Side-chain requirements of a minibinder against a Parcubacteria cupin

The starting design is a 94-residue minibinder that lays its fourth strand alongside the N-terminal strand of its target, a cupin type-1 domain-containing protein from the Parcubacteria group. Backbone hydrogen bonds join the two strands, while the binder's sheet and loops cover a largely hydrophobic target surface. All structures and binding outcomes described here are computed, and none has been measured.

Target sequence: MNQKASFFVVRKADIAKTLNTKPTDGKKLLEPLKSIAAAQALPFNVLEDKNVSNDAEVHTHESDLWFCLEGSVLFVCGGEMVAPWYGKKADGTENPNELKAKTIKGRKKTVLKPGDWLWIPAGVPHSHSAKGTARLIIVKIPCVYYAGGAVF

Starting binder sequence: MLSEEEVEEIREEGLRLFREQVERFLSPEKVEQVRRAAERGPPLVVITEDGRMVFVVFPPQPDDPDPDPLNDLVIFIYDRRKNESTLILIDLDR

Folding the sequences together gives this model.
Amino acid sequence: MNQKASFFVVRKADIAKTLNTKPTDGKKLLEPLKSIAAAQALPFNVLEDKNVSNDAEVHTHESDLWFCLEGSVLFVCGGEMVAPWYGKKADGTENPNELKAKTIKGRKKTVLKPGDWLWIPAGVPHSHSAKGTARLIIVKIPCVYYAGGAVF
Amino acid sequence: MLSEEEVEEIREEGLRLFREQVERFLSPEKVEQVRRAAERGPPLVVITEDGRMVFVVFPPQPDDPDPDPLNDLVIFIYDRRKNESTLILIDLDR
């Protein structure tokens, strides 16, 4: 089997179905996109924040690309995490590449609105919160290097 | 550990392959949208620590004054060890 190059389209009908999901309080990844992404091993989801203030996180080997689809989300980025703890792996053991905290000191705030995007490099503390319903694409990129350049 | 020269070489390889797969798989209209987006700024290029995986990502361009802007999220993934790539178009247009 020759799999040297492949091409996938995630159709706007599947995005629209995902966005038509009834909002519920908290943070969650939305269906049907969640199952589609899992089945195809795609590195992205639609995340909903509704009436929530999430703990701060740092990912040491992962950059996050956020794109706001609906609503408004307050992001807090940079600074230092206060009294952090390690996140958990799926098996329940500590994950040294994931830090969490209740608060970040010396941080910058930005609000993402529909059409805004935000790149958070690996190692940068961040948190996100919403007073109403917000929905975003989150792309998780395992990385240690960033290099931009001309395409054409 | 990768040297700066190795990172630059891998980045250039990834960008070249990205261009080739965009031209191969996307419609002429989408190719032009990506080309114009690239003129305004580089995509995100991410290389794993061991140099194996290259990610090239164009975020959507919502504030682009272009009458025909790139409104899709374009993700390119290249596994250098397997010599395999995937181009993903996430259609955000209505």
């Amino acid at each position: 089997m020759n799999q040297k190059a492949s091409f996938f389209v995630v159709r706007k009908a599947d995005i629209a179905k995902t966005l038509n999901t009834k909002p519920t309080d908290g943070k969650k990844l939305l269906e049907p996109l969640k199952s589609i992404a899992a089945a195809q091993a795609l590195p992205f989801n639609v995340l909903e924040d509704k009436n929530v203030s999430n703990d701060a996180e740092v990912h040491t080997h992962e950059s996050d690309l956020w794109f706001c689809l609906e609503g408004s989300v307050l992001f807090v980025c940079g600074g230092e995490m206060v009294a952090p703890w390690y996140g958990k792996k799926a098996d329940g053991t500590e994950n040294p590449n994931e830090l969490k905290a209740k608060t970040i000191k010396g941080r910058k705030k930005t609000v993402l609105k529909p059409g805004d995007w935000l790149w958070i490099p690996a190692g940068v503390p961040h948190s996100h919160s919403a007073k109403g319903t917000a929905r975003l694409i989150i792309v998780k990129i395992p990385c240690v290097y960033y290099a931009g350049g001309a395409v054409f | 550990m990768l040297s700066e020269e190795e990172v630059e070489e891998i980045r250039e390889e990834g960008l070249r392959l990205f261009r080739e797969q965009v031209e191969r798989f996307l419609s002429p209209e989408k190719v032009e949208q990506v080309r114009r987006a690239a003129e305004r700024g580089p995509p995100l290029v991410v290389i794993t620590e061991d140099g194996r995986m290259v990610f090239v990502v164009f975020p959507p361009q919502p504030d682009d004054p272009d009458p025909d802007p790139l409104n899709d999220l374009v993700i390119f993934i290249y596994d250098r060890r397997k010599n395999e790539s995937t181009l993903i178009l996430i259609d955000l247009d209505r």

Each mutant is made from, and compared with, the parent, meaning the best design so far.

The first mutant carries V46->E in strand 1, where valine rests against target W119 and I141. Predicted binding is essentially unchanged. In a shifted pose, the glutamate contacts target I141 and C143, and binder I47 pairs with the backbone of target V144. The new contacts may offset the lost packing on W119.

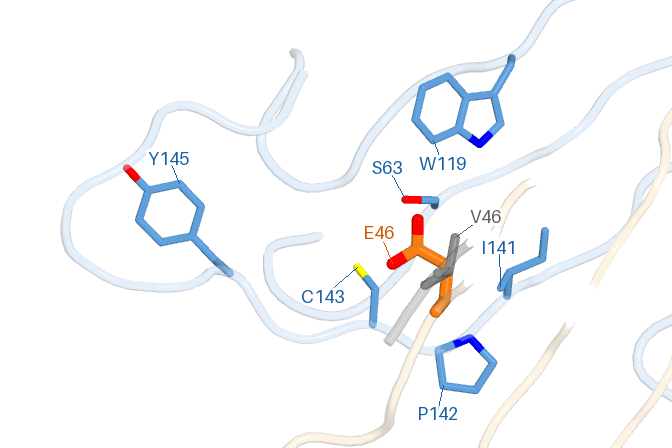
V46->E near target W119, I141 and C143, with the old side chain in gray, the new one in orange and target residues in blue. Only one of the repeated predictions is pictured each time, with dashes for its possible hydrogen bonds; the discussion ignores those that don't recur across predictions.

Q21->H alters a helix 1 glutamine that only grazes target A5. The mutant is a poorer predicted binder. It cannot be placed reliably on the target, and so light an original contact does not explain why.

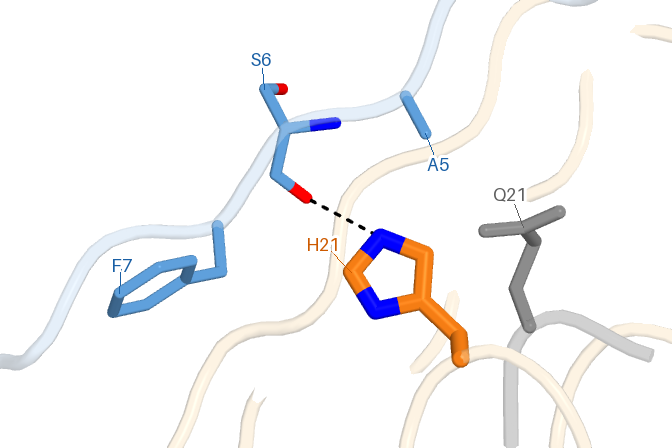
Q21->H beside target A5, S6 and F7.

F58->L replaces a loop phenylalanine that has no consistent contact with the target. The result is a predicted gain, and this mutant becomes the parent. The leucine has no consistent contact either, so the benefit may be indirect, perhaps through the conformation of the loop.

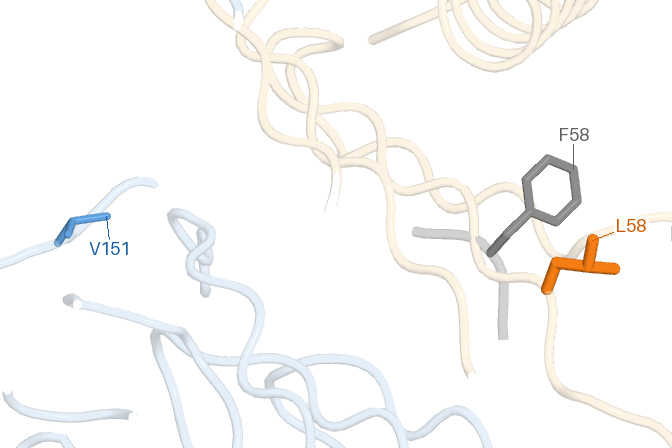
F58->L, shown with target V151.

M1->G removes the binder's N-terminal side chain, which has no regular partner on the target. The modelled interaction stays about as strong, and the mutation is not kept. The glycine brushes target Y145, while sheet and loop contacts are exchanged with no apparent net benefit.

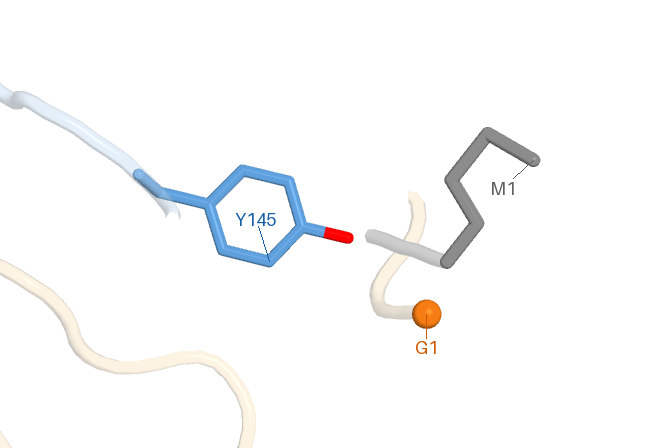
M1->G near target Y145, with the old binder laid onto the new pose.

In strand 3, I75->N changes an isoleucine that lies against target V139. The modelled interaction gets weaker. The asparagine only skims target P43, and binder F55, V57 and P59 lose hydrophobic contacts. A polar amide is probably a poor match for this nonpolar surface.

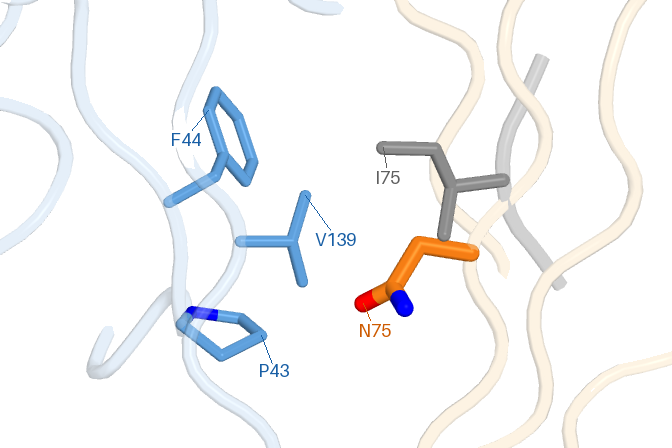
I75->N among target P43, F44 and V139.

S85->W falls in strand 4, where the serine's backbone pairs with target K4 and S6. This mutant is expected to be a weaker binder. The pairing survives and tryptophan adds contacts with target Q3 and A5, but binder F25 loses its contact with A5. The large ring may crowd existing packing.

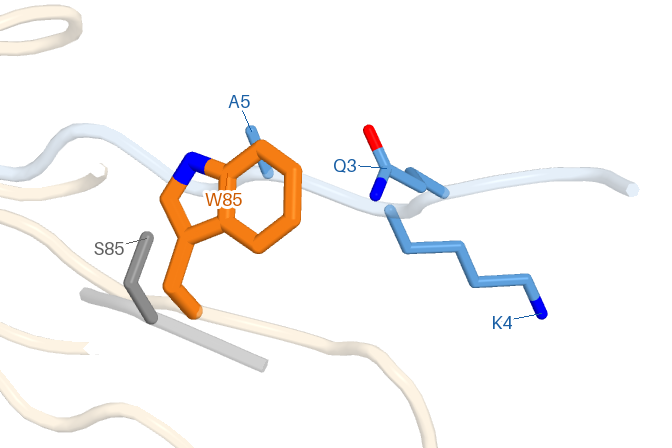
S85->W alongside target Q3, K4 and A5.

P59->Y replaces a loop proline seated against target F67 and W117. A predicted loss follows. The tyrosine retains only W117, the pose shifts, and binder P60 also leaves F67. Proline's compact, rigid ring likely holds the loop in a shape that fits this aromatic patch.

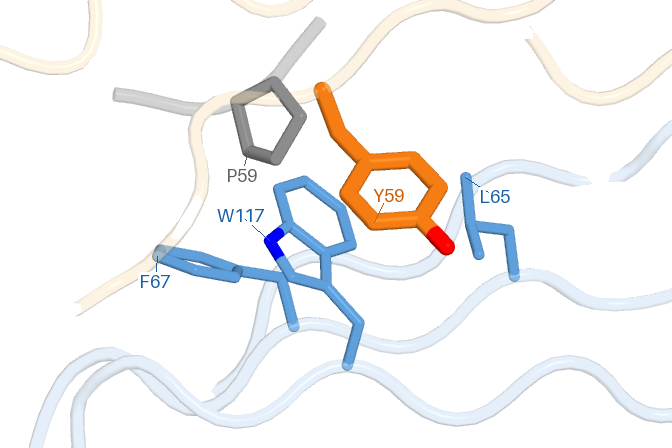
P59->Y with target L65, F67 and W117.

S85->I puts a branched side chain in place of the serine paired with target K4 and S6. It gives a poorer predicted binder. Like tryptophan, isoleucine keeps the pairing and reaches target Q3 and A5. Together the two mutants suggest that a small or polar residue suits this site better than added hydrophobic bulk.

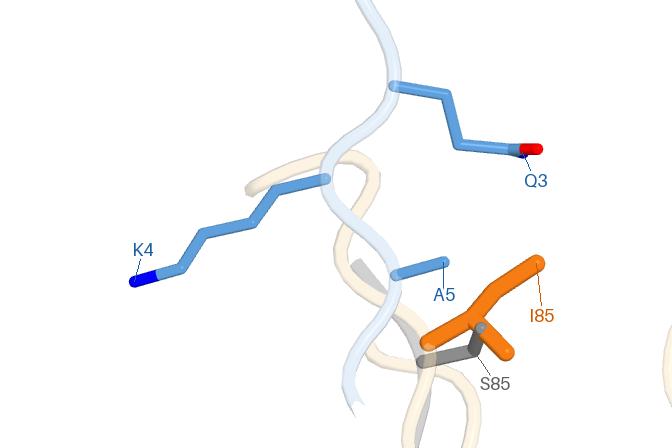
S85->I alongside target Q3, K4 and A5.

V57->Y enlarges a strand 2 residue that touches target L65. The modelled interaction weakens. The tyrosine finds no lasting partner, and although binder L58 takes up L65, binder P59 and P60 lose target W117 and F67, respectively. The ring is probably too large for the valine's place and disturbs the adjoining loop.

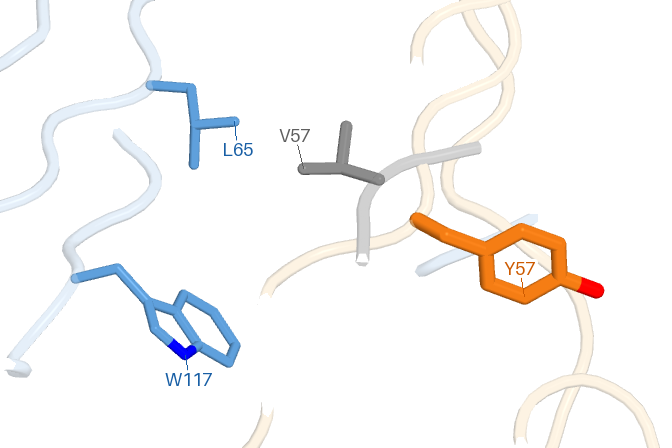
V57->Y near target L65 and W117.

L26->A shortens a loop leucine that leans on target F7. The outcome is a predicted loss. No dependable bound arrangement emerges, plausibly because alanine is too short to help cover the F7 ring.

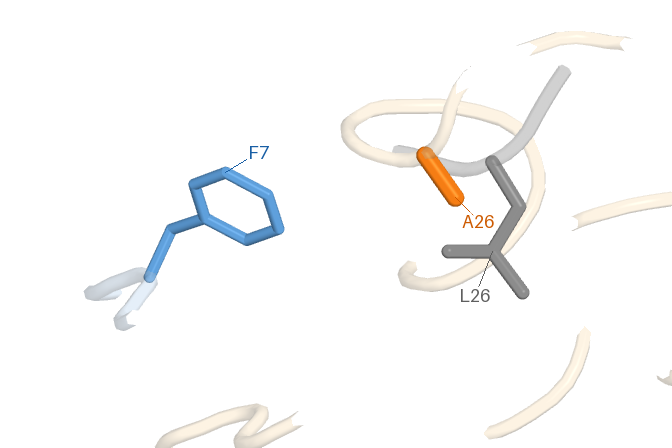
L26->A beside target F7.

L89->W changes a strand 4 leucine that contacts target F7 and V9 and pairs through its backbone with target F8 and V10. Predicted binding holds level, and the parent stays. Tryptophan gives up V9 but preserves the F7 contact and the pairing, so there appears to be room for it.

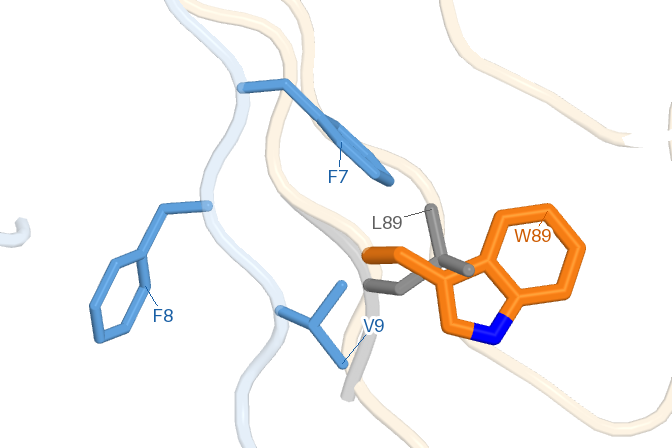
L89->W against target F7, F8 and V9.

L89->V places a smaller residue at the same site over target F7 and V9. The mutant is expected to bind about as well as the parent and is not carried forward. Valine also keeps F7 and the backbone bonds, suggesting that these matter more here than side-chain size.

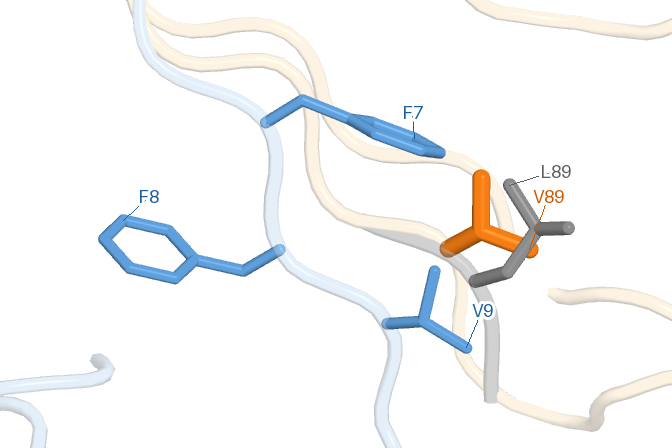
L89->V against target F7, F8 and V9.

Next along the strand, I90->K replaces an isoleucine nestled among target V10, I15 and F44. The predicted loss is large. The binder has no well-defined position on the target, probably because a charged amine is costly to bury in this hydrophobic cluster.

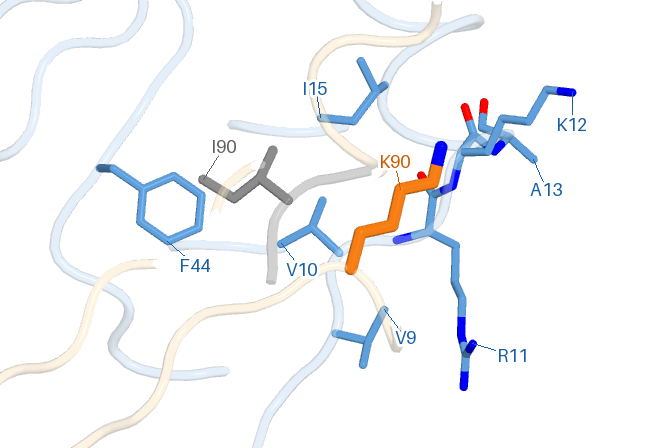
I90->K near target V10, I15 and F44, with the mutant laid onto the parent's pose.

D91->E lengthens an acidic strand 4 residue that pairs with the backbone of target V10 and touches target K12. The mutant is a better predicted binder and becomes the parent, retaining F58->L. In a shifted pose, glutamate keeps those contacts, adds packing against target V9 and R11, forms a salt bridge with R11 and hydrogen-bonds to the K12 backbone. The extra methylene likely supplies the reach for these interactions, outweighing the lost salt bridge between binder D93 and target K12.

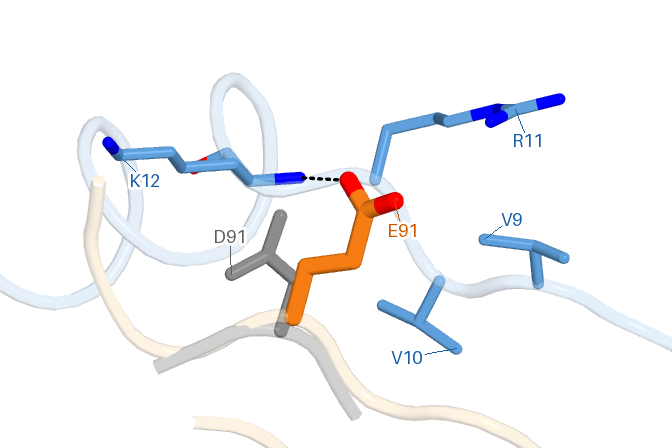
D91->E with target V9, V10, R11 and K12.

E91->Y exchanges that glutamate, which spans target V9 to K12, for an aromatic residue. The modelled interaction becomes weaker. The pose moves, and tyrosine touches only target K12, with neither the salt bridge nor the V10 pairing. This supports the inference that both charge and reach matter here.

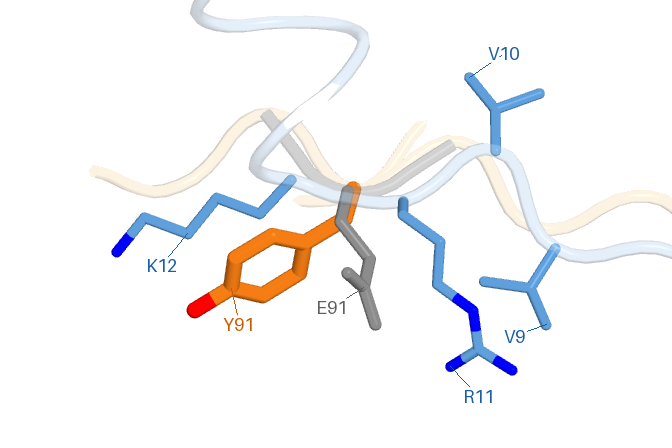
E91->Y with target V9, V10, R11 and K12.

V46->G removes the strand 1 side chain that, in the current parent, rests on target W119. This mutant is expected to be a much stronger binder and becomes the parent. Glycine itself only grazes target I141, P142 and Y145, but the binder repositions: its L2 and V7 now lie against Y145, and L2 also hydrogen-bonds to it through the backbone. Some packing on target F8, F67 and W117 is given up. Removing the side chain may let the target's C-terminal segment settle against the binder, offering room that glutamate, tried in the starting design, would not.

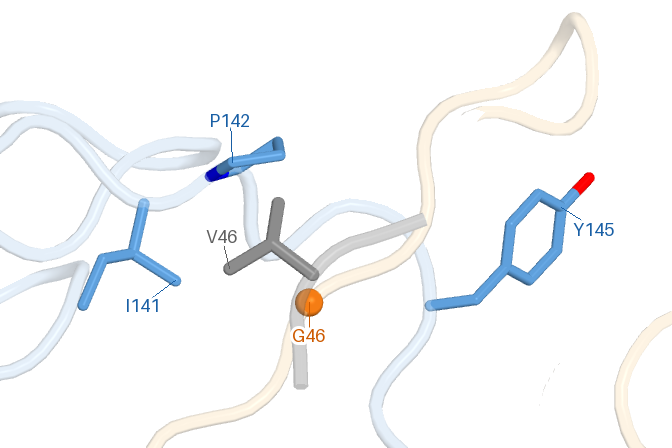
V46->G near target I141, P142 and Y145, with the old binder laid onto the new pose.

The best design overall is V46->G/F58->L/D91->E, a far better predicted binder than the start, with a confidently modelled interface. In this complex binder L58 does contact the target, at L65 and W117.

Final binder sequence: MLSEEEVEEIREEGLRLFREQVERFLSPEKVEQVRRAAERGPPLVGITEDGRMVFVVLPPQPDDPDPDPLNDLVIFIYDRRKNESTLILIELDR

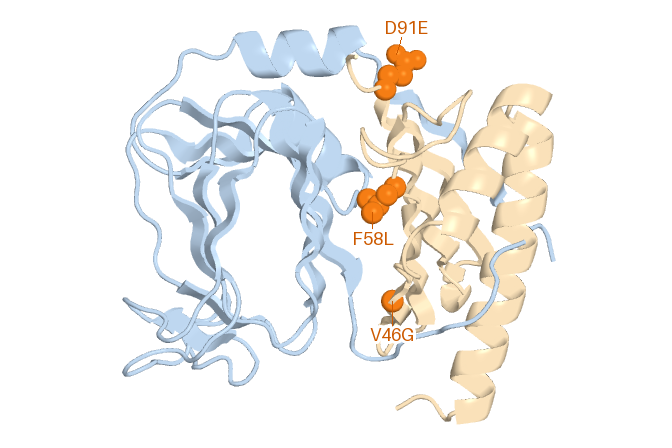
The whole final complex, with the target in pale blue, the binder in pale orange and the changes V46->G/F58->L/D91->E as orange spheres.

Against this target, the predictions favor a binder whose residues 83 to 91 pair with the target strand from K4 to V10. Along that stretch they prefer a small polar residue at 85, a hydrophobic one at 90 facing target V10, I15 and F44, and glutamate at 91 to reach target R11, while position 89 accepts hydrophobic residues of varied size. Elsewhere in the binder they favor glutamine at 21, leucine at 26 against target F7, and isoleucine at 75 against target V139. Valine, leucine and proline suit positions 57 to 59, near target L65 and W117. Glycine is preferred at 46, in a pose where the target's tail from Y145 to F152 lies against the binder's helices and sheet. The changes to avoid, on these predictions, are charge at 90, polarity at 75, a shortened side chain at 26, histidine at 21, bulk at 85, and aromatic rings at 57 to 59 or 91.